Interviewer: A helix leucine flanked by an asparagine and a lysine marks this site on a putative pre-16S rRNA nuclease from the Microgenomates group.

The target is: MKYLGIDFGLRRVGLATSDGELASPLKIIEGKNLKELIKKVLEESMGFDRIVVGMPEGKTGKMVNGFINNLKKHGLEVVEADETLSSREAQSIAVISGVSRKKRKFNDDKAAAIILQNYLDTL

The starting binder, a nanobody, is: EVKLVESGGGLVQPGGSLRLSCAASGSTIEYLEMGWYRQTPGKQRDLVADIDVAGDTRYGDSVKGRFTISRDNTKNTVYLQMNSLKPEDTAVYYCYGFDFDGDEYWGQGTQVTVSS

Computed backbone of the complex, before any changes:
């Protein structure tokens, strides 16, 4: 089974991949606007059996729900990774993001890999 | 079925100002990326400005420093403050909304004419 992990953001999206055991960073996607960003992510999602999307807290959770619905409209199997269950990992991601706020694009795919690995560990 | 209606266009002298409004109905804009595009005859629509859900803005190079996009979620309205207008800013201005579920919304457009 081929998995894609997604750390969705408004300007950048981190991607990770797995064959079912170990998640590894794949790439970071940027777009000039939301439409282009989502289009690129949809193209990358093709060929995966399951898409695992990190669900952030607060206001951004609503937009991520919309994004998940978009993926499902395209026939993709999508699962939410509950970031409440991953609070310690979310803190680790926030520390990485805080240290690399100027370099966040270099860590978004690693955040996606953490999200995906946490999901795989629950199977 | 979000509906967008622009207003505030018109004729203005070079160096003048206009404020465009985009009133939305049918759904809240709180969770939409909102923006303004403009079009001259025979050309594609060009980005003027957009504002995301978090309030972060982007501007086309030709309008940076002169135009300001803003949103008022309580009035379900997006604004474009246009200062230091130039004849090159003459165009039809379109309000744009994009939902994370993939739906696009466009207004009917409002004419802005900057006469020399």
């Amino acid at each position: 089974m081929k998995y894609l992990g997604i750390d969705f953001g408004l300007r950048r999206v981190g991607l990770a991949t797995s064959d079912g055991e170990l998640a590894s960073p794949l790439k970071i996607i940027e777009g000039k606007n939301l439409k282009e960003l989502i289009k690129k992510v949809l193209e990358e999602s093709m060929g995966f059996d399951r898409i695992v999307v990190g669900m952030p807290e607060g206001k951004t959770g609503k937009m991520v729900n919309g994004f998940i619905n978009n993926l499902k409209k395209h026939g993709l199997e999508v699962v939410e990774a509950d970031e409440t269950l991953s609070s310690r990992e979310a803190q680790s991601i926030a520390v990485i993001s805080g240290v690399s706020r100027k370099k966040r694009k270099f860590n978004d795919d690693k955040a996606a890999a953490i999200i995906l690995q946490n999901y795989l560990d629950t199977l | 079925e979000v509906k967008l209606v622009e207003s505030g266009g018109g004729l203005v002298q070079p160096g003048g100002s206009l404020r465009l409004s985009c009133a939305a109905s049918g759904s809240t804009i709180e969770y939409l990326e909102m923006g303004w595009y403009r079009q001259t005859p025979g050309k594609q629509r060009d980005l003027v400005a957009d504002i995301d859900v978090a309030g972060d803005t982007r501007y086309g190079d030709s309008v940076k420093g002169r135009f300001t996009i803003s949103r008022d979620n309580t009035k379900n309205t997006v604004y474009l403050q246009m200062n230091s207008l130039k004849p090159e800013d003459t165009a039809v201005y379109y309000c744009y909304g994009f939902d994370f579920d993939g739906d696009e919304y466009w207004g009917q457009g409002t004419q802005v004419t900057v006469s020399s």

What kind of evidence do we have?

Designer: Every structure and outcome here is computed, and none is measured. Numbering runs sequentially along each chain, with no antibody scheme.

Interviewer: Binder Y31, in CDR1, rests against target K62. Binder R58, in CDR2, lies near target R11, touches K32 and N33, and hydrogen-bonds to the K32 backbone. Could Y31→V with R58→T cost some grip?

Designer: Yes, the predicted grip loosens, so the start remains the incumbent, our best design so far. V31 meets target M63, T58 has no lasting contact, and binder D56 gains a salt bridge to R11. Either mutation could be responsible.

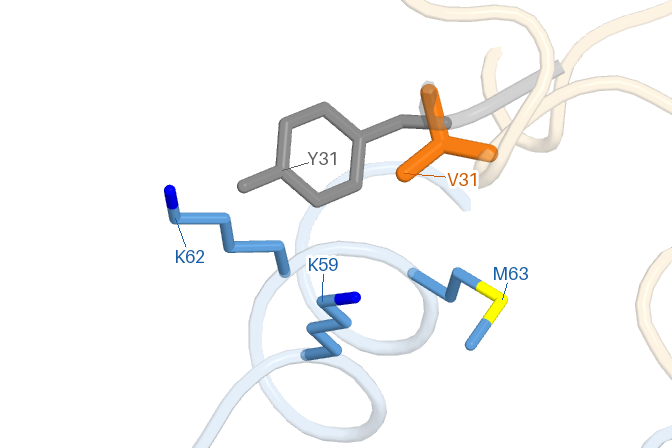
Y31→V near target K59, K62 and M63, with the old side chain gray, the new orange and the target residues blue. Only one of the repeated predictions is pictured each time, with dashes for its possible hydrogen bonds; only those that persist from model to model count as bonds in the text.

Interviewer: Does R58→L alone, replacing that arginine beside target K32 and N33, reduce affinity?

Designer: No, modelled affinity increases, and this becomes the incumbent. L58 still touches K32, and binder E33 gains contact with N33. Relieving repulsion from target R11 probably outweighs the lost hydrogen bond.

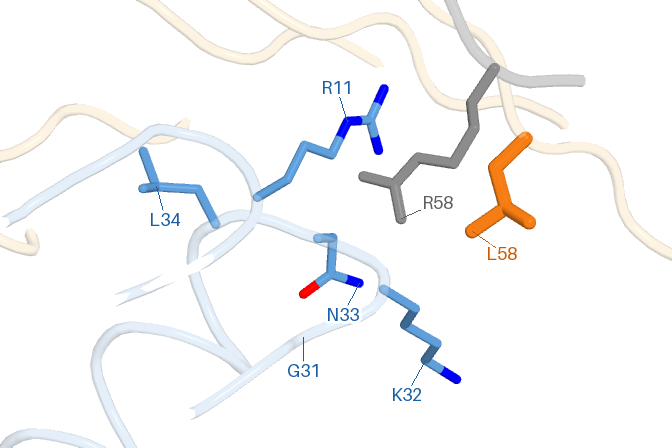
R58→L near target R11, K32 and N33.

Interviewer: Binder F98, in CDR3, leans on the target's helical L34 and K35. Does F98→N impair binding?

Designer: Yes, predicted binding is severely impaired, and F98 stays. No reliable bound arrangement emerges, but a small polar amide presumably cannot replace a ring against leucine and the lysine's carbon chain.

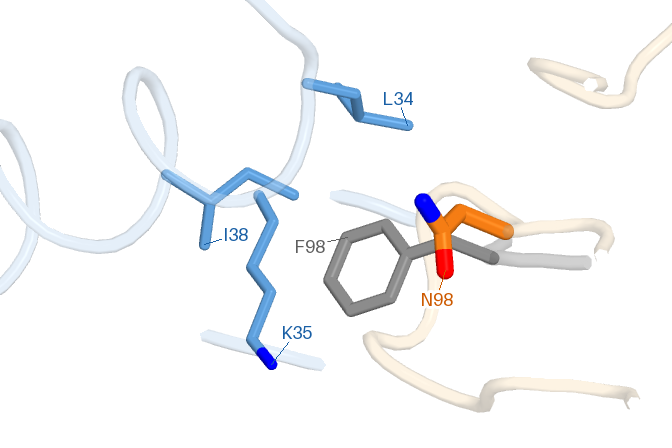
F98→N near target L34, K35 and I38.

Interviewer: Binder D101, in CDR3, touches target G66 and hydrogen-bonds to N69, with a backbone hydrogen bond to K73. If the incumbent acquires D101→N, which way does binding move?

Designer: Probably nowhere; the prediction is flat, so D101 stays. N101 keeps the G66 and K73 contacts, suggesting that the charge and the N69 bond matter little.

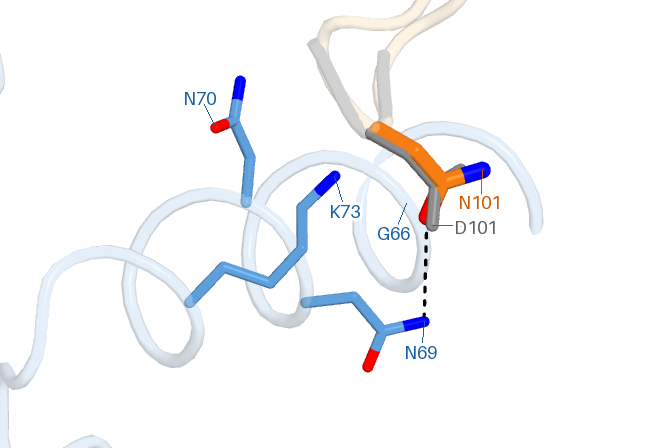
D101→N near target G66, N69, N70 and K73.

Interviewer: Could F98→H, changing the ring against target L34 and K35, boost binding?

Designer: No, it sharply reduces computed binding and is dropped. H98 reaches both residues, but its smaller, more polar ring probably makes a poorer hydrophobic partner.

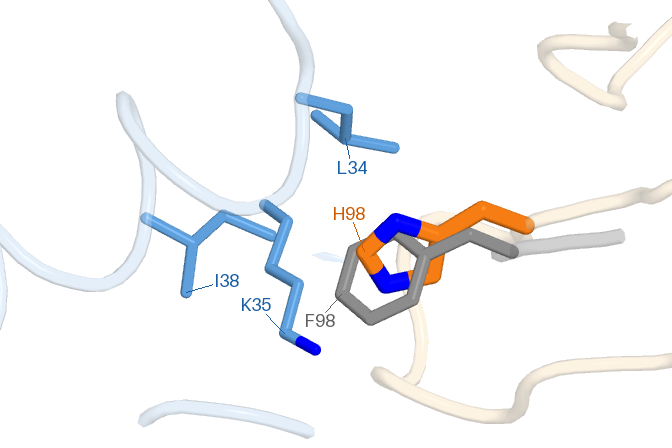
F98→H near target L34, K35 and I38.

Interviewer: Binder D52, in CDR2, forms a salt bridge with R11 on a target loop. Assess whether D52→N damages binding.

Designer: It doesn't; predicted binding improves, and the mutation is kept. N52 has no persistent target partner, so the contacts don't explain the gain.

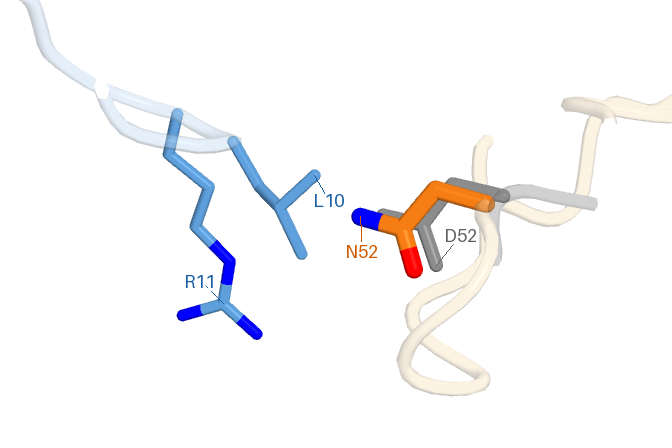
D52→N near target L10 and R11.

Interviewer: In CDR3, D99 grazes target L34, while D101 contacts G66, N69 and K73. Could D99→S with D101→E cost some grip?

Designer: No, the modelled grip tightens, and both carry forward. S99 still only grazes L34. E101 keeps G66 and K73, loses N69 and adds a backbone hydrogen bond to target N70. That bond may help, but this design cannot separate the two mutations.

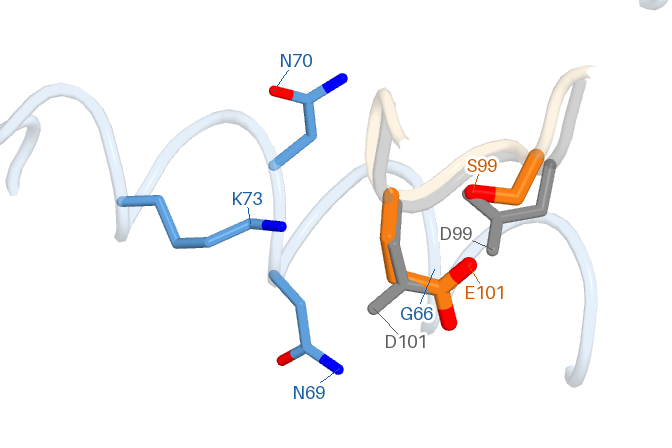
D101→E and D99→S, with target G66, N69, N70 and K73.

Interviewer: Binder Y31 now lies against target K59, K62 and M63, and L58 just brushes K32. Does Y31→I with L58→V reduce affinity?

Designer: Yes, predicted affinity falls steeply, so the incumbent stands. Both positions keep their partners, but binder E30 loses its salt bridge to K59. Tyrosine may help position CDR1, though the valine could also be at fault.

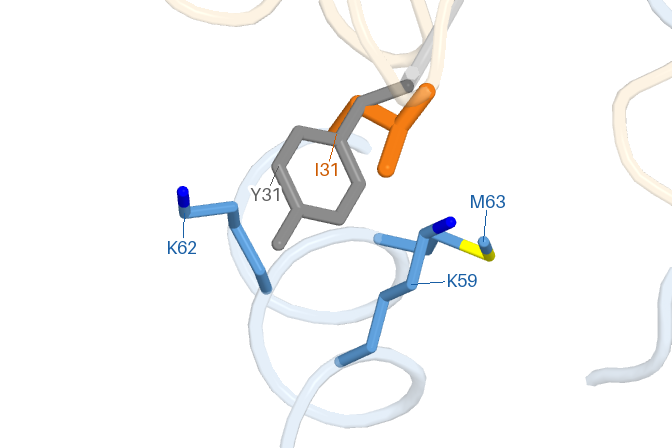
Y31→I near target K59, K62 and M63.

Interviewer: Binder S99 hardly reaches target L34. Does S99→A impair binding?

Designer: No, computed binding is left intact, and with no gain S99 stays. A99 has no stable contact, and binder E101 loses its backbone bond to N70, so that bond alone seems not to be decisive.

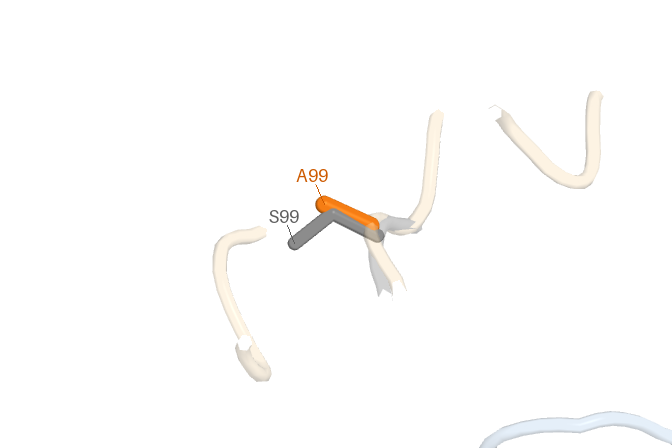
S99→A, with no target residue close enough to draw.

Interviewer: Suppose the incumbent acquires F98→Y, where phenylalanine meets target L34 and K35. Which way does binding move?

Designer: Probably nowhere; predicted binding stays level, and F98 remains. Y98 covers the same pair, suggesting that the six-membered ring matters and an added hydroxyl is tolerated.

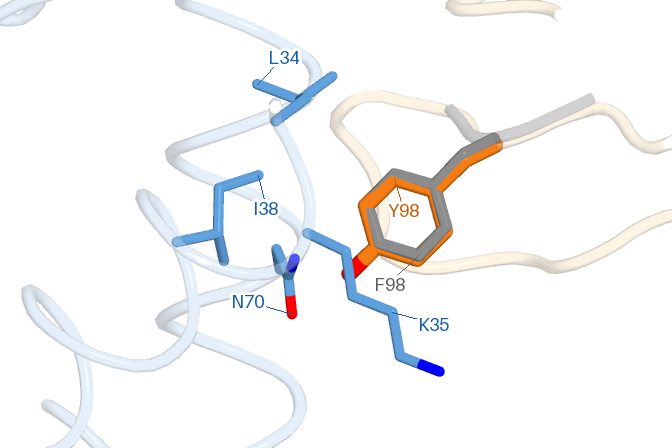
F98→Y near target L34, K35, I38 and N70.

Interviewer: Binder L58 only skims target K32. Could L58→F boost binding?

Designer: No, it is expected to reduce binding, so leucine stays. F58 sits more fully against K32, while binder E101 loses its N70 bond. These contacts don't clearly explain the decline.

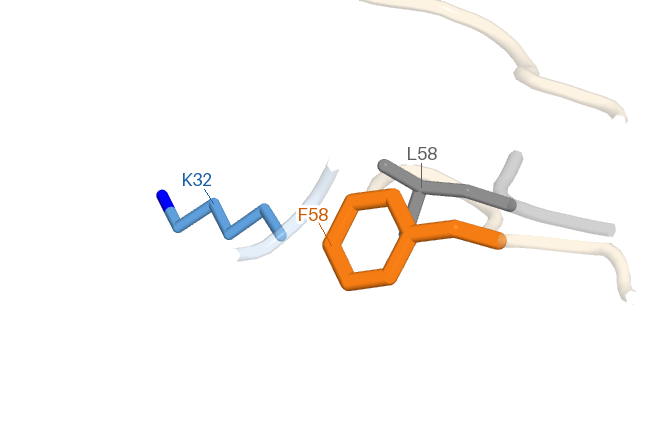
L58→F beside target K32.

Interviewer: Binder D50, in CDR2, lightly touches target N33, and D103, in CDR3, forms a salt bridge with K73. Assess whether D50→R with D103→P damages binding.

Designer: It does; modelled binding suffers badly, and both are discarded. The binder cannot be placed with confidence. Arginine adds positive charge near a basic surface, while proline removes an acid and constrains the loop; either might be responsible.

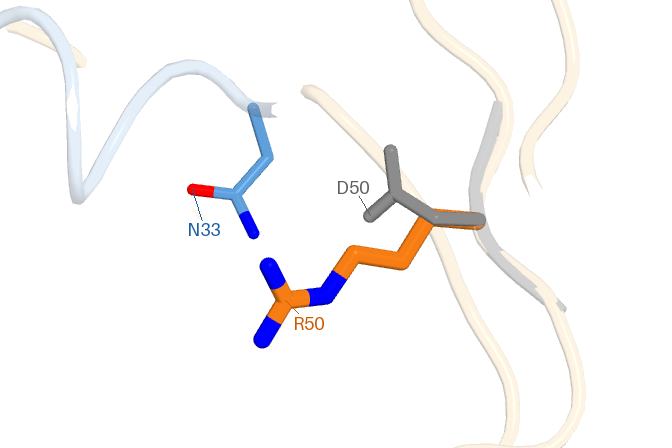
D50→R near target N33, with the variant laid onto the earlier design's pose.

Interviewer: Binder F98 still rests on target L34 and K35. Could F98→H cost the present incumbent some grip?

Designer: Yes, the predicted grip loosens, though less drastically than before, and F98 stays. Histidine keeps both contacts, while binder E101 loses its N70 bond. The ring's polarity again seems the likely problem.

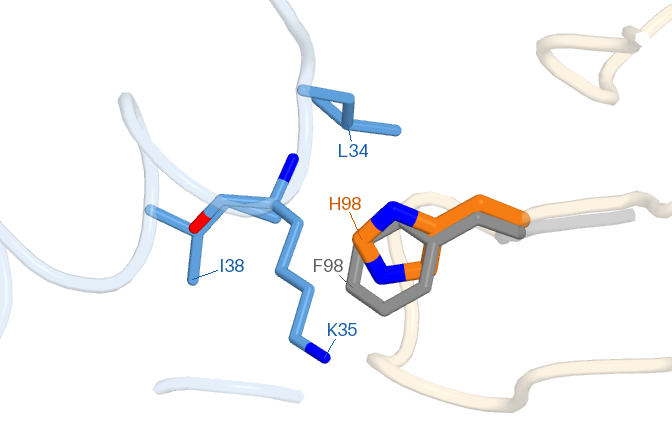
F98→H beside target L34, K35 and I38.

Interviewer: Binder E101 touches target G66 and has backbone hydrogen bonds to N70 and K73. Does E101→W reduce affinity?

Designer: Yes, computed affinity decreases, so glutamate stays. W101 keeps G66 but loses both bonds, perhaps because its bulk shifts the loop away from the target helix.

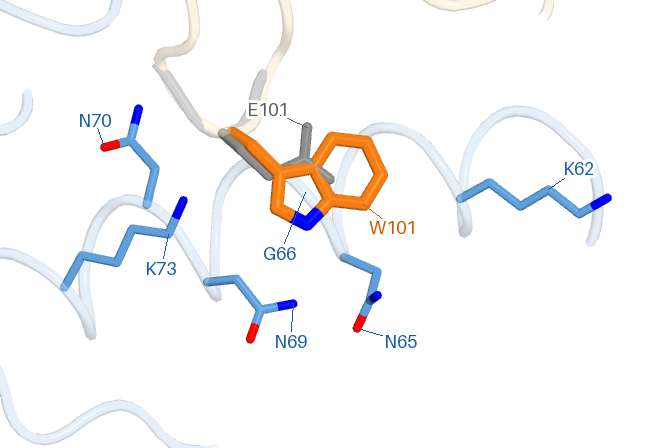
E101→W near target G66, N69, N70 and K73.

Interviewer: Does E101→P, at that same contact with target G66, N70 and K73, impair binding?

Designer: Yes, predicted binding is greatly impaired, and the incumbent holds. There is no trustworthy pose to inspect, but proline's rigid backbone may prevent the loop shape those contacts need.

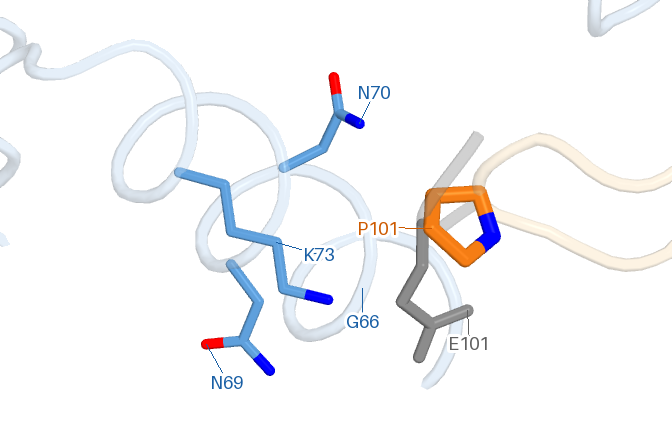
E101→P near target G66, N69, N70 and K73.

Interviewer: Binder D56, in CDR2, forms a salt bridge with target R11. F100, in CDR3, nestles among target F8, L10, L34, M63 and G66, with a backbone bond to N70. Where would D56→P with F100→H move binding?

Designer: Downward, by prediction, so neither is kept. P56 touches R11 without the bridge. H100 trades L10 for target F67 and keeps the rest. Binder A54 replaces V53 against L10, and D103 loses its K73 bridge. Lost charge pairs or a polar ring in a greasy pocket could each contribute.

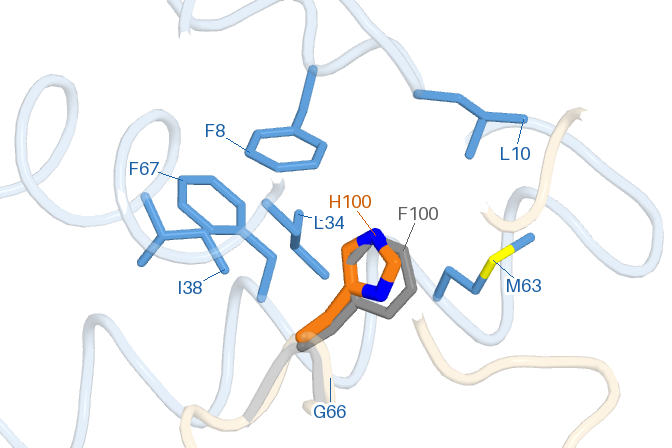
F100→H among target F8, L10, L34, M63, G66 and F67.

Interviewer: Could F100→L alone, in that same pocket, boost binding?

Designer: No, modelled binding falls, and F100 stays. L100 also trades target L10 for F67, while binder V53 loses L10 and E101 loses its N70 bond. Hydrophobicity alone seems insufficient; phenylalanine's size and flat shape probably fit better.

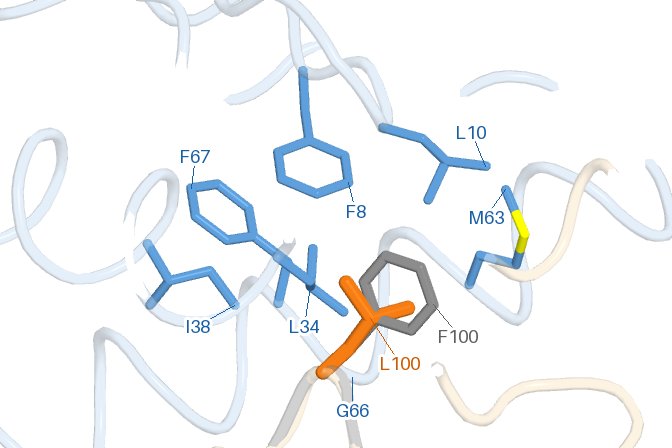
F100→L among target F8, L10, L34, M63, G66 and F67.

Interviewer: Which design comes out best overall?

Designer: The one carrying D52→N, R58→L, D99→S and D101→E. It is predicted to bind far better than the start, with a confidently modelled interface.

Its sequence is: EVKLVESGGGLVQPGGSLRLSCAASGSTIEYLEMGWYRQTPGKQRDLVADINVAGDTLYGDSVKGRFTISRDNTKNTVYLQMNSLKPEDTAVYYCYGFSFEGDEYWGQGTQVTVSS

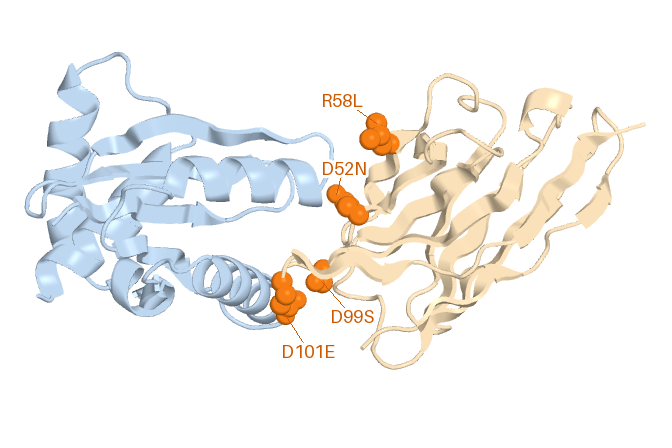
The final complex, with the target pale blue, the binder pale orange and side chains that differ from the start as orange spheres.

Interviewer: What does this target want from a binder?

Designer: The predictions favor an aromatic core: phenylalanine at binder position 100 in the hydrophobic pocket, and phenylalanine or tyrosine at 98 against target L34 and K35. Binder Y31 covers target K59, K62 and M63, though no single mutation isolates its value.

Around that core, binder acids meet target bases: E30 with K59, D56 with R11, D103 with K73 and E104 with K35. Yet not every salt bridge helps, since neutral asparagine is favored at 52. Leucine suits 58, serine or alanine suits 99, and 101 seems to want a modest polar side chain that preserves the backbone bond to K73.

The predictions disfavor asparagine or histidine at 98, leucine at 100, arginine or phenylalanine at 58, and tryptophan or proline at 101.